Q: The target is a PRC-barrel domain-containing protein from Bradyrhizobium: MASLRRAHQPEAALQLVKHRATVILREHVQVEAELVGRAAVLTDGTAGTVESVALDESHGLRISIKGHIGKWPISTIRMLQP

The starting binder is an antibody Fv: VH: QVQLQESGAEVMKPGASVKISCKATGYIFRYLMIEWVKQRPGHGLEWIGEIILQVGYTYYNEKFKGKATFTADTSSNTAYMQLSSLTSEDSAVYYCARRDQGSSYWGQGTTLTVSS VL: DIELTQSPATLSVTPGDSVSLSCRASQSVENFLHWYQQKSHESPRLLIKYASTLLSGIPSRFSGSGSGTDFTLSINSVETEDFGMYFCQQLYDAPLTFGGGTKLEIK

With residues numbered sequentially along each chain, not by an antibody scheme, where do the two meet?

A: The structures, and every verdict on whether a swap helps or hurts binding, are computed rather than measured. The site covers target V41 to G48, including the T43–D44 loop, and a second stretch from target K71 to Q81, along with target H59, R62 and H68. The heavy chain covers target V41 and M79 and forms a salt bridge with R78. The light chain lies against target W72 and P73, and both chains meet the loop.

Q: How does a variant with heavy-chain Q101D and light-chain Y92F and A94G do?

A: It scores above the starting design and becomes the baseline. Heavy-chain Q101 made a backbone hydrogen bond with target D44, whereas D101 bonds to target H68. Light-chain F92 keeps the tyrosine's contacts with target P73 and S75, so the hydroxyl looks dispensable. Light-chain A94 only grazed target R78, but G94 bonds to it through the backbone, perhaps thanks to glycine's flexibility. That arginine also gains contact with light-chain L96 and loses its hydrogen bonds to heavy-chain Y57. No single swap can take the credit.

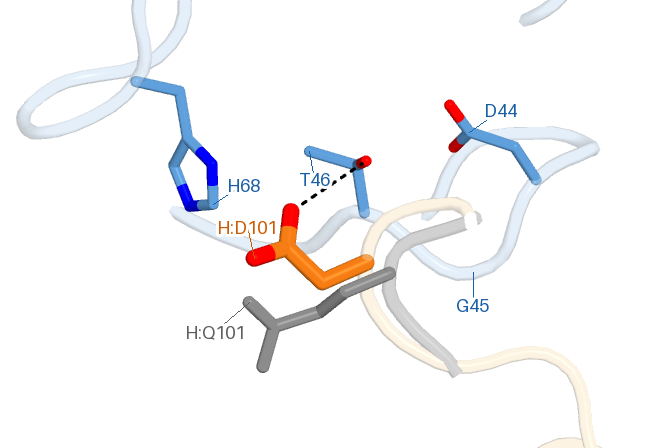
Heavy-chain Q101D, with the old side chain in gray, the new one in orange, and target D44, G45, T46 and H68 in blue. Here and below, any dashes link polar atoms that lie close in one sampled model; the text follows the consensus of the predictions, so the two can differ.

Q: What about light-chain Y50K?

A: This swap is predicted to be helpful, and it joins the baseline. The tyrosine touched and hydrogen-bonded to target D44, while the lysine lies against target W72. Heavy-chain E50 loses some packing with target R78. Lysine's long, positively charged side chain often suits an aromatic ring, which may explain the gain.

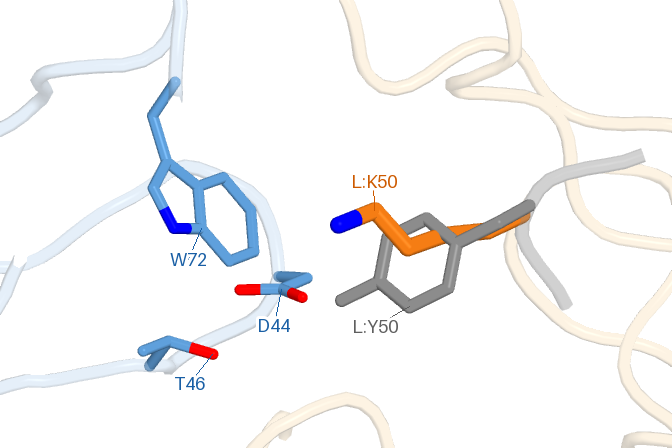
Light-chain Y50K beside target D44, T46 and W72.

Q: And light-chain L91F with F92N?

A: The pair scores far below the baseline. Light-chain L91 sat against target T43 and D44, and light-chain F92 against target P73. The variant cannot be placed reliably on the target, so its contacts are unknown. Crowding the loop and losing a nonpolar partner for the proline are both possible causes.

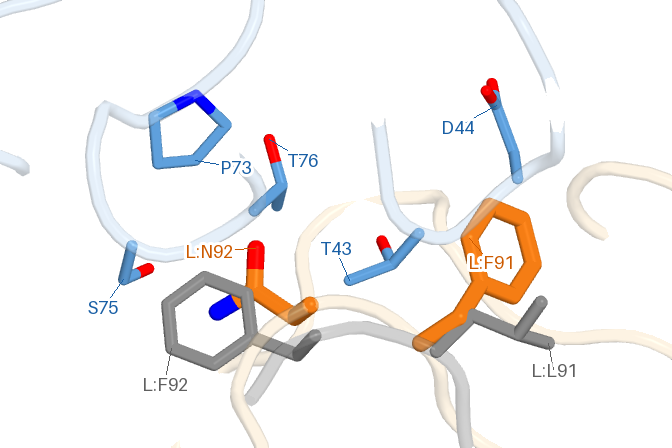
Light-chain L91F and F92N with target T43, D44, P73 and S75.

Q: What happens with heavy-chain Y57F plus light-chain F32L and F92R?

A: Together they are predicted to be very harmful. Heavy-chain Y57 touched target R78 and M79, and the light-chain phenylalanines covered the patch around target P73. No dependable binding arrangement emerges. Arginine may suit that largely nonpolar patch poorly, but its effect cannot be separated from the others.

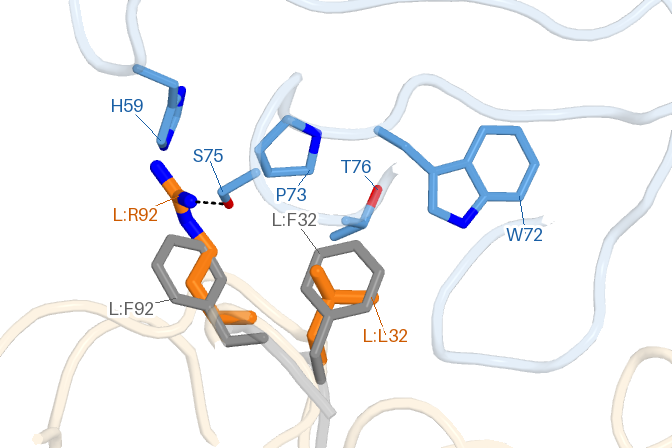
Light-chain F92R and F32L near target W72, P73, S75 and T76.

Q: How do heavy-chain D100I and light-chain F32M fare?

A: They score above the baseline, and both are carried forward. Heavy-chain position 100 only brushes target D44 and G45 with either residue. Light-chain M32 covers target W72, P73 and T76, as the phenylalanine did.

The contacts shift elsewhere. Light-chain K50 bonds to the backbone of target K71, light-chain E30 reaches target P73, and heavy-chain E50 regains its packing with target R78. Heavy-chain I52 and Y57 leave target M79, and heavy-chain D101 loses its bond to target H68. Flexible methionine may let its neighbours settle better, though neither swap is isolated here.

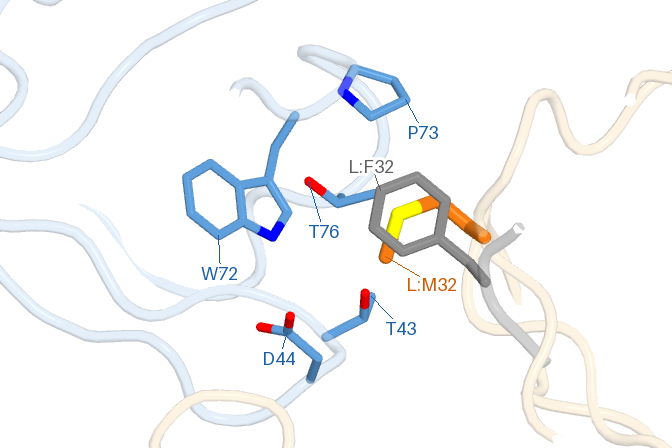
Light-chain F32M among target T43, D44, W72, P73 and T76.

Q: What does heavy-chain L32Y do alone?

A: It is predicted to be harmful. Neither residue keeps a lasting contact with the target, so the contacts do not explain the drop.

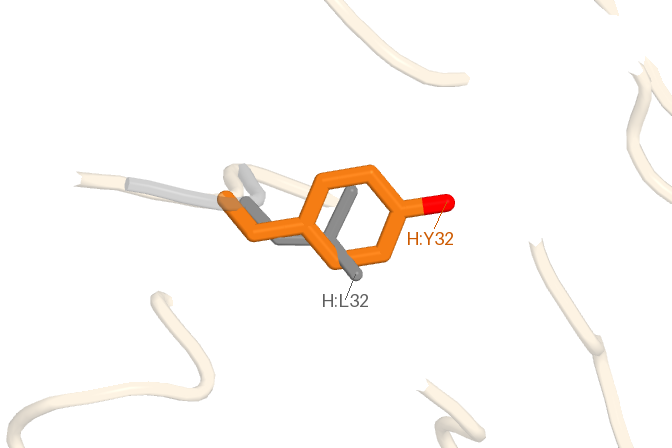
Heavy-chain L32Y, with no target residue near enough to show.

Q: And heavy-chain L32Y together with M33L?

A: That variant scores far below the baseline. Heavy-chain M33 rested against target V41 and R78, while leucine only skims target V41 and L42. Heavy-chain Y32 still makes no lasting contact, and heavy-chain I52 regains target M79. Since the drop exceeds that for L32Y alone, methionine's longer reach probably matters.

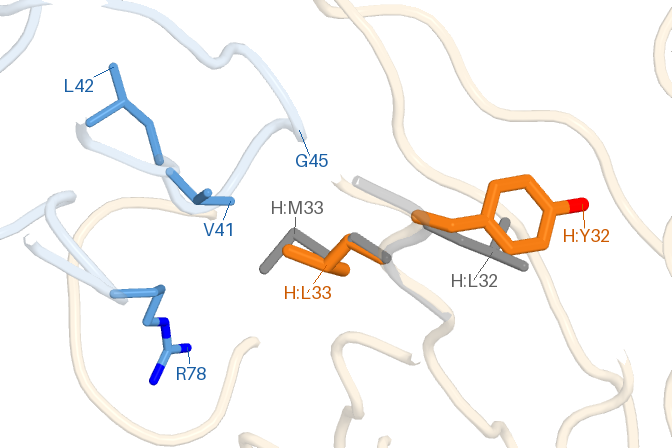
Heavy-chain M33L and L32Y with target V41, L42, G45 and R78.

Q: Suppose light-chain N31D accompanies heavy-chain L32Y and M33L?

A: The result is below the baseline, though less severely. Light-chain N31 had no stable target contact, but D31 touches target H59 and forms a salt bridge with R62, which plausibly offsets some of the damage. Heavy-chain L33 remains loosely engaged. Light-chain K50 also leaves target W72 and sits near the like charge of target R62, and heavy-chain R99 loses packing with target T43.

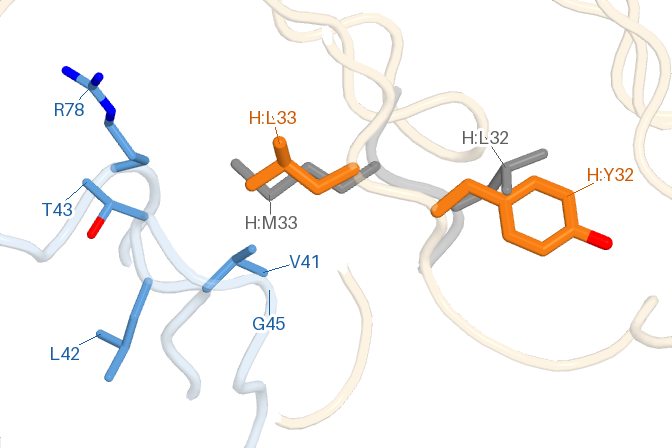
Heavy-chain M33L and L32Y near target V41, L42, T43, G45 and R78.

Q: What is the prediction for heavy-chain G102K?

A: It comes out as harmful. The lysine reaches target W72 but gives up glycine's backbone hydrogen bond with target D44. The backbone bond between heavy-chain D101 and target G45 goes too, as does the contact of heavy-chain Y31 with target A47. A side chain here seems to keep the backbones from pairing.

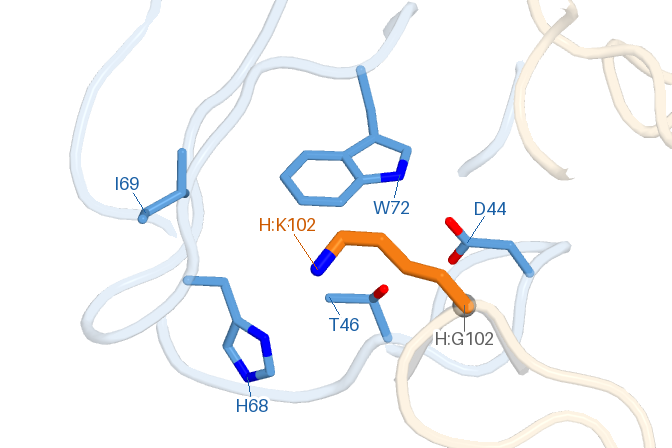
Heavy-chain G102K beside target D44, T46, H68 and W72.

Q: How about heavy-chain D101T and S103Y with light-chain F92I?

A: They score far below the baseline. Heavy-chain T101 bonds to target T46 and touches H68, but loses the backbone bond with target G45. Heavy-chain Y103 lacks even the serine's faint contact with target D44. Light-chain I92 still touches target P73 and bonds to S75, but no longer packs against that serine. The new contacts apparently fail to make up for the old, though no one swap can be blamed.

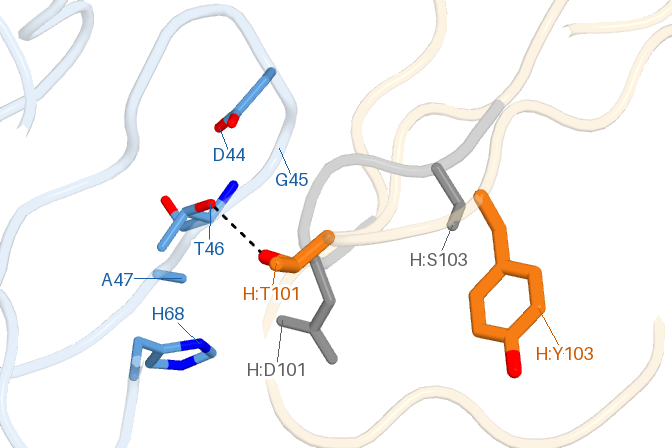
Heavy-chain D101T and S103Y with target D44 to A47 and H68.

Q: What comes of heavy-chain I52W and R99N with light-chain L96F?

A: The combination is predicted to be very harmful. Heavy-chain I52 touched target V41, heavy-chain R99 held target T43 and D44, and light-chain L96 spanned target T43 and R78. The new complex is too uncertain to read. Larger rings might crowd the interface, and asparagine might fall short of the loop.

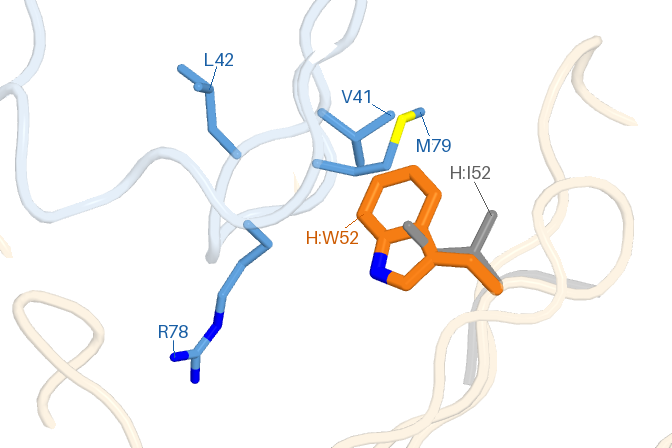
Heavy-chain I52W, laid onto the earlier design's pose, with target V41, L42, R78 and M79.

Q: And heavy-chain I100V with light-chain L91Y and F92A?

A: This scores far below the baseline. Heavy-chain V100 stays peripheral, and light-chain Y91 keeps the leucine's contacts with target T43 and D44. Light-chain A92 retains its backbone bond but loses packing with target P73 and S75. Light-chain L96 also leaves target R78, while heavy-chain Y31 gains packing with target Q81. Uncovering the proline is a plausible cause, though not an isolated one.

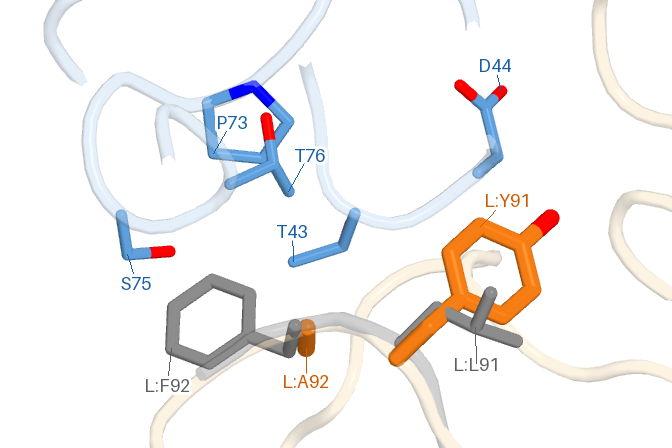
Light-chain L91Y and F92A beside target T43, D44, P73 and S75.

Q: What does heavy-chain I100N do?

A: It is predicted to be harmless, scoring about level, and the baseline keeps isoleucine. Both residues merely graze target D44 and G45. Because a polar side chain serves equally well, hydrophobicity seems unimportant here.

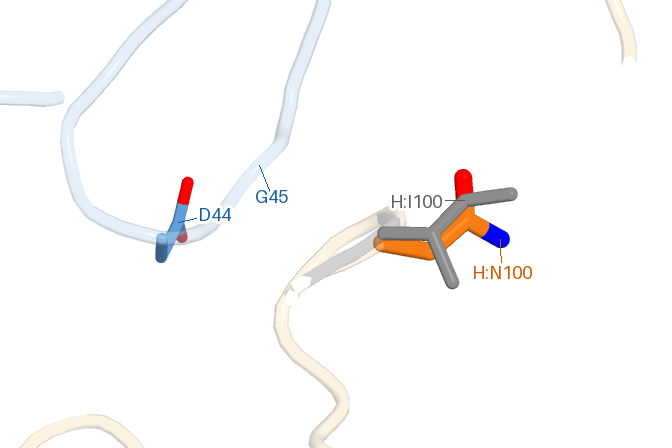
Heavy-chain I100N near target D44 and G45.

Q: Where does heavy-chain V55Y with light-chain E30F and F92W land?

A: Far below the baseline. Heavy-chain V55 touched target M79, light-chain E30 met target H59 and P73, and light-chain F92 covered target P73 and S75. Each swap adds bulk, so crowding is conceivable, but there is no trustworthy structure to show it.

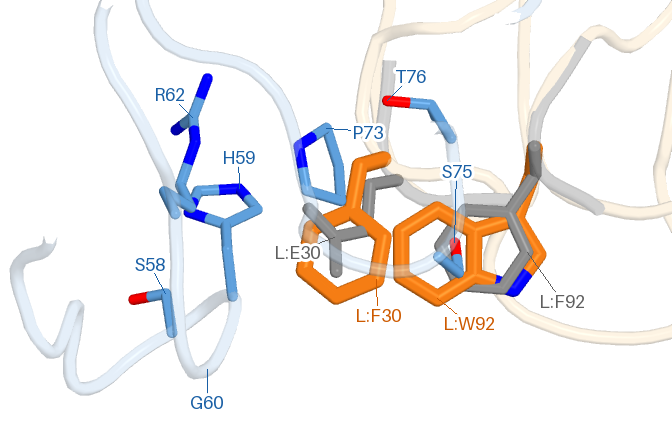
Light-chain F92W and E30F with target H59, R62, P73 and S75.

Q: What about heavy-chain I52E?

A: The swap is predicted to be harmful. Glutamate touches target M79 in place of V41. Heavy-chain Y57 also gains target M79, but heavy-chain M33 loses target V41 and R78, and heavy-chain E50 loses packing with that arginine. A charge probably unsettles this nonpolar cluster.

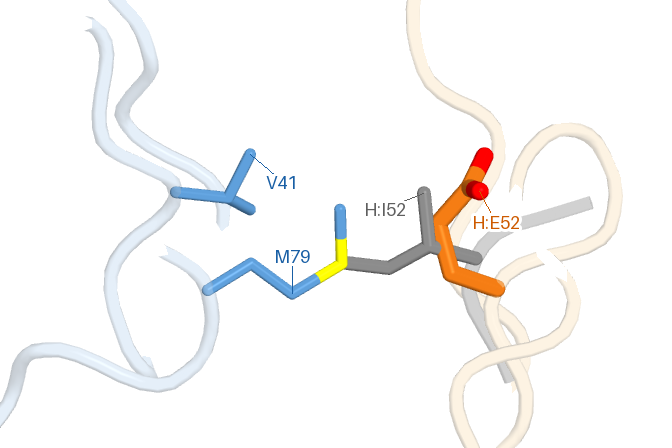
Heavy-chain I52E beside target V41 and M79.

Q: How does a variant with heavy-chain I52W, D101L and G102K do?

A: It scores far below the baseline. The old residues supplied packing with target V41 and backbone bonds with target G45 and D44, and the new ones cannot be positioned with confidence. G102K is predicted to be harmful alone, and one or both of its companions appear to add to that.

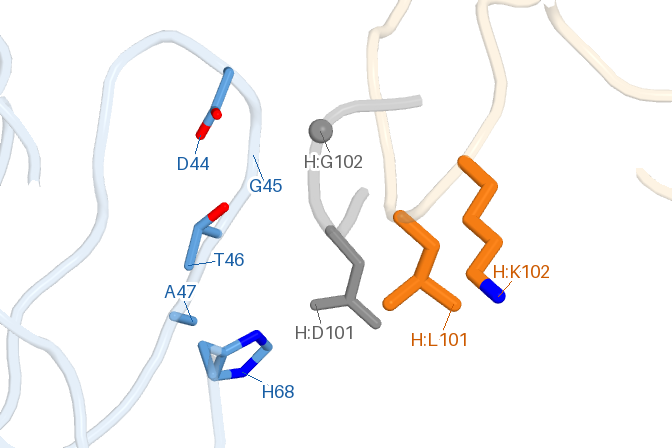
Heavy-chain D101L and G102K near target D44 to A47 and H68.

Q: And heavy-chain E50S, Y57A and G102N?

A: These are predicted to be very harmful. None of the new residues holds a contact with the target. Serine and alanine give up the salt bridge and packing with target R78, and asparagine loses the backbone bond with target D44. Heavy-chain Y31, M33 and R99 also lose packing with target A47, R78 and T43, respectively, suggesting a broad loosening.

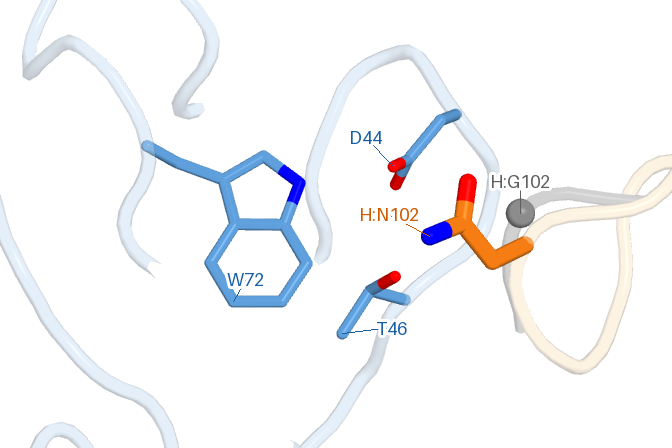
Heavy-chain G102N with target D44, T46 and W72.

Q: Which design is best overall?

A: The one carrying heavy-chain D100I and Q101D with light-chain F32M, Y50K, Y92F and A94G. It scores far above the start, and its interface is predicted with moderate confidence.

Its sequence is: VH: QVQLQESGAEVMKPGASVKISCKATGYIFRYLMIEWVKQRPGHGLEWIGEIILQVGYTYYNEKFKGKATFTADTSSNTAYMQLSSLTSEDSAVYYCARRIDGSSYWGQGTTLTVSS VL: DIELTQSPATLSVTPGDSVSLSCRASQSVENMLHWYQQKSHESPRLLIKKASTLLSGIPSRFSGSGSGTDFTLSINSVETEDFGMYFCQQLFDGPLTFGGGTKLEIK

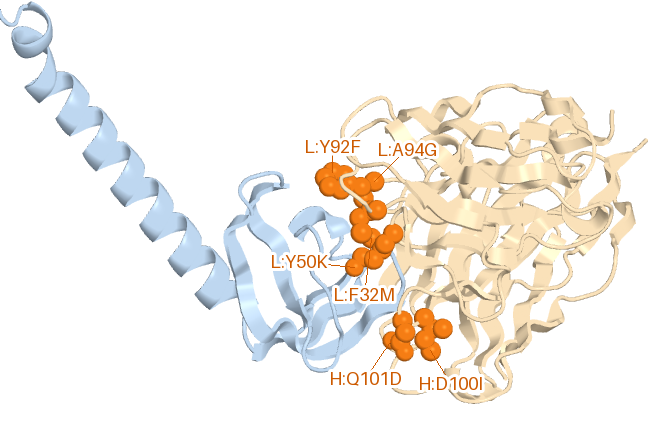
The whole final complex, with the target in pale blue, the binder in pale orange, and side chains that differ from the start as orange spheres.

Q: What does this target want from a binder?

A: The predictions favor backbone pairing with target D44 and G45, supplied by heavy-chain G102 and D101, with long heavy-chain R99 and aliphatic light-chain L91 against the same loop. Target V41 and M79 suit the nonpolar surfaces of heavy-chain Y31, M33, I52 and V55. Target R78 suits an acidic partner, heavy-chain E50, with packing from heavy-chain Y57 and light-chain L96 and a backbone bond from light-chain G94. Around target W72 and P73, the favored light-chain residues are flexible M32, positively charged K50 and aromatic F92.

In the heavy chain, the predictions argue against tyrosine at 32, leucine at 33, an acid at 52 and replacing G102, while position 100 accepts isoleucine or asparagine. Replacing light-chain F92 or adding bulky rings within the interface also looks unfavorable, though that evidence comes only from combined swaps.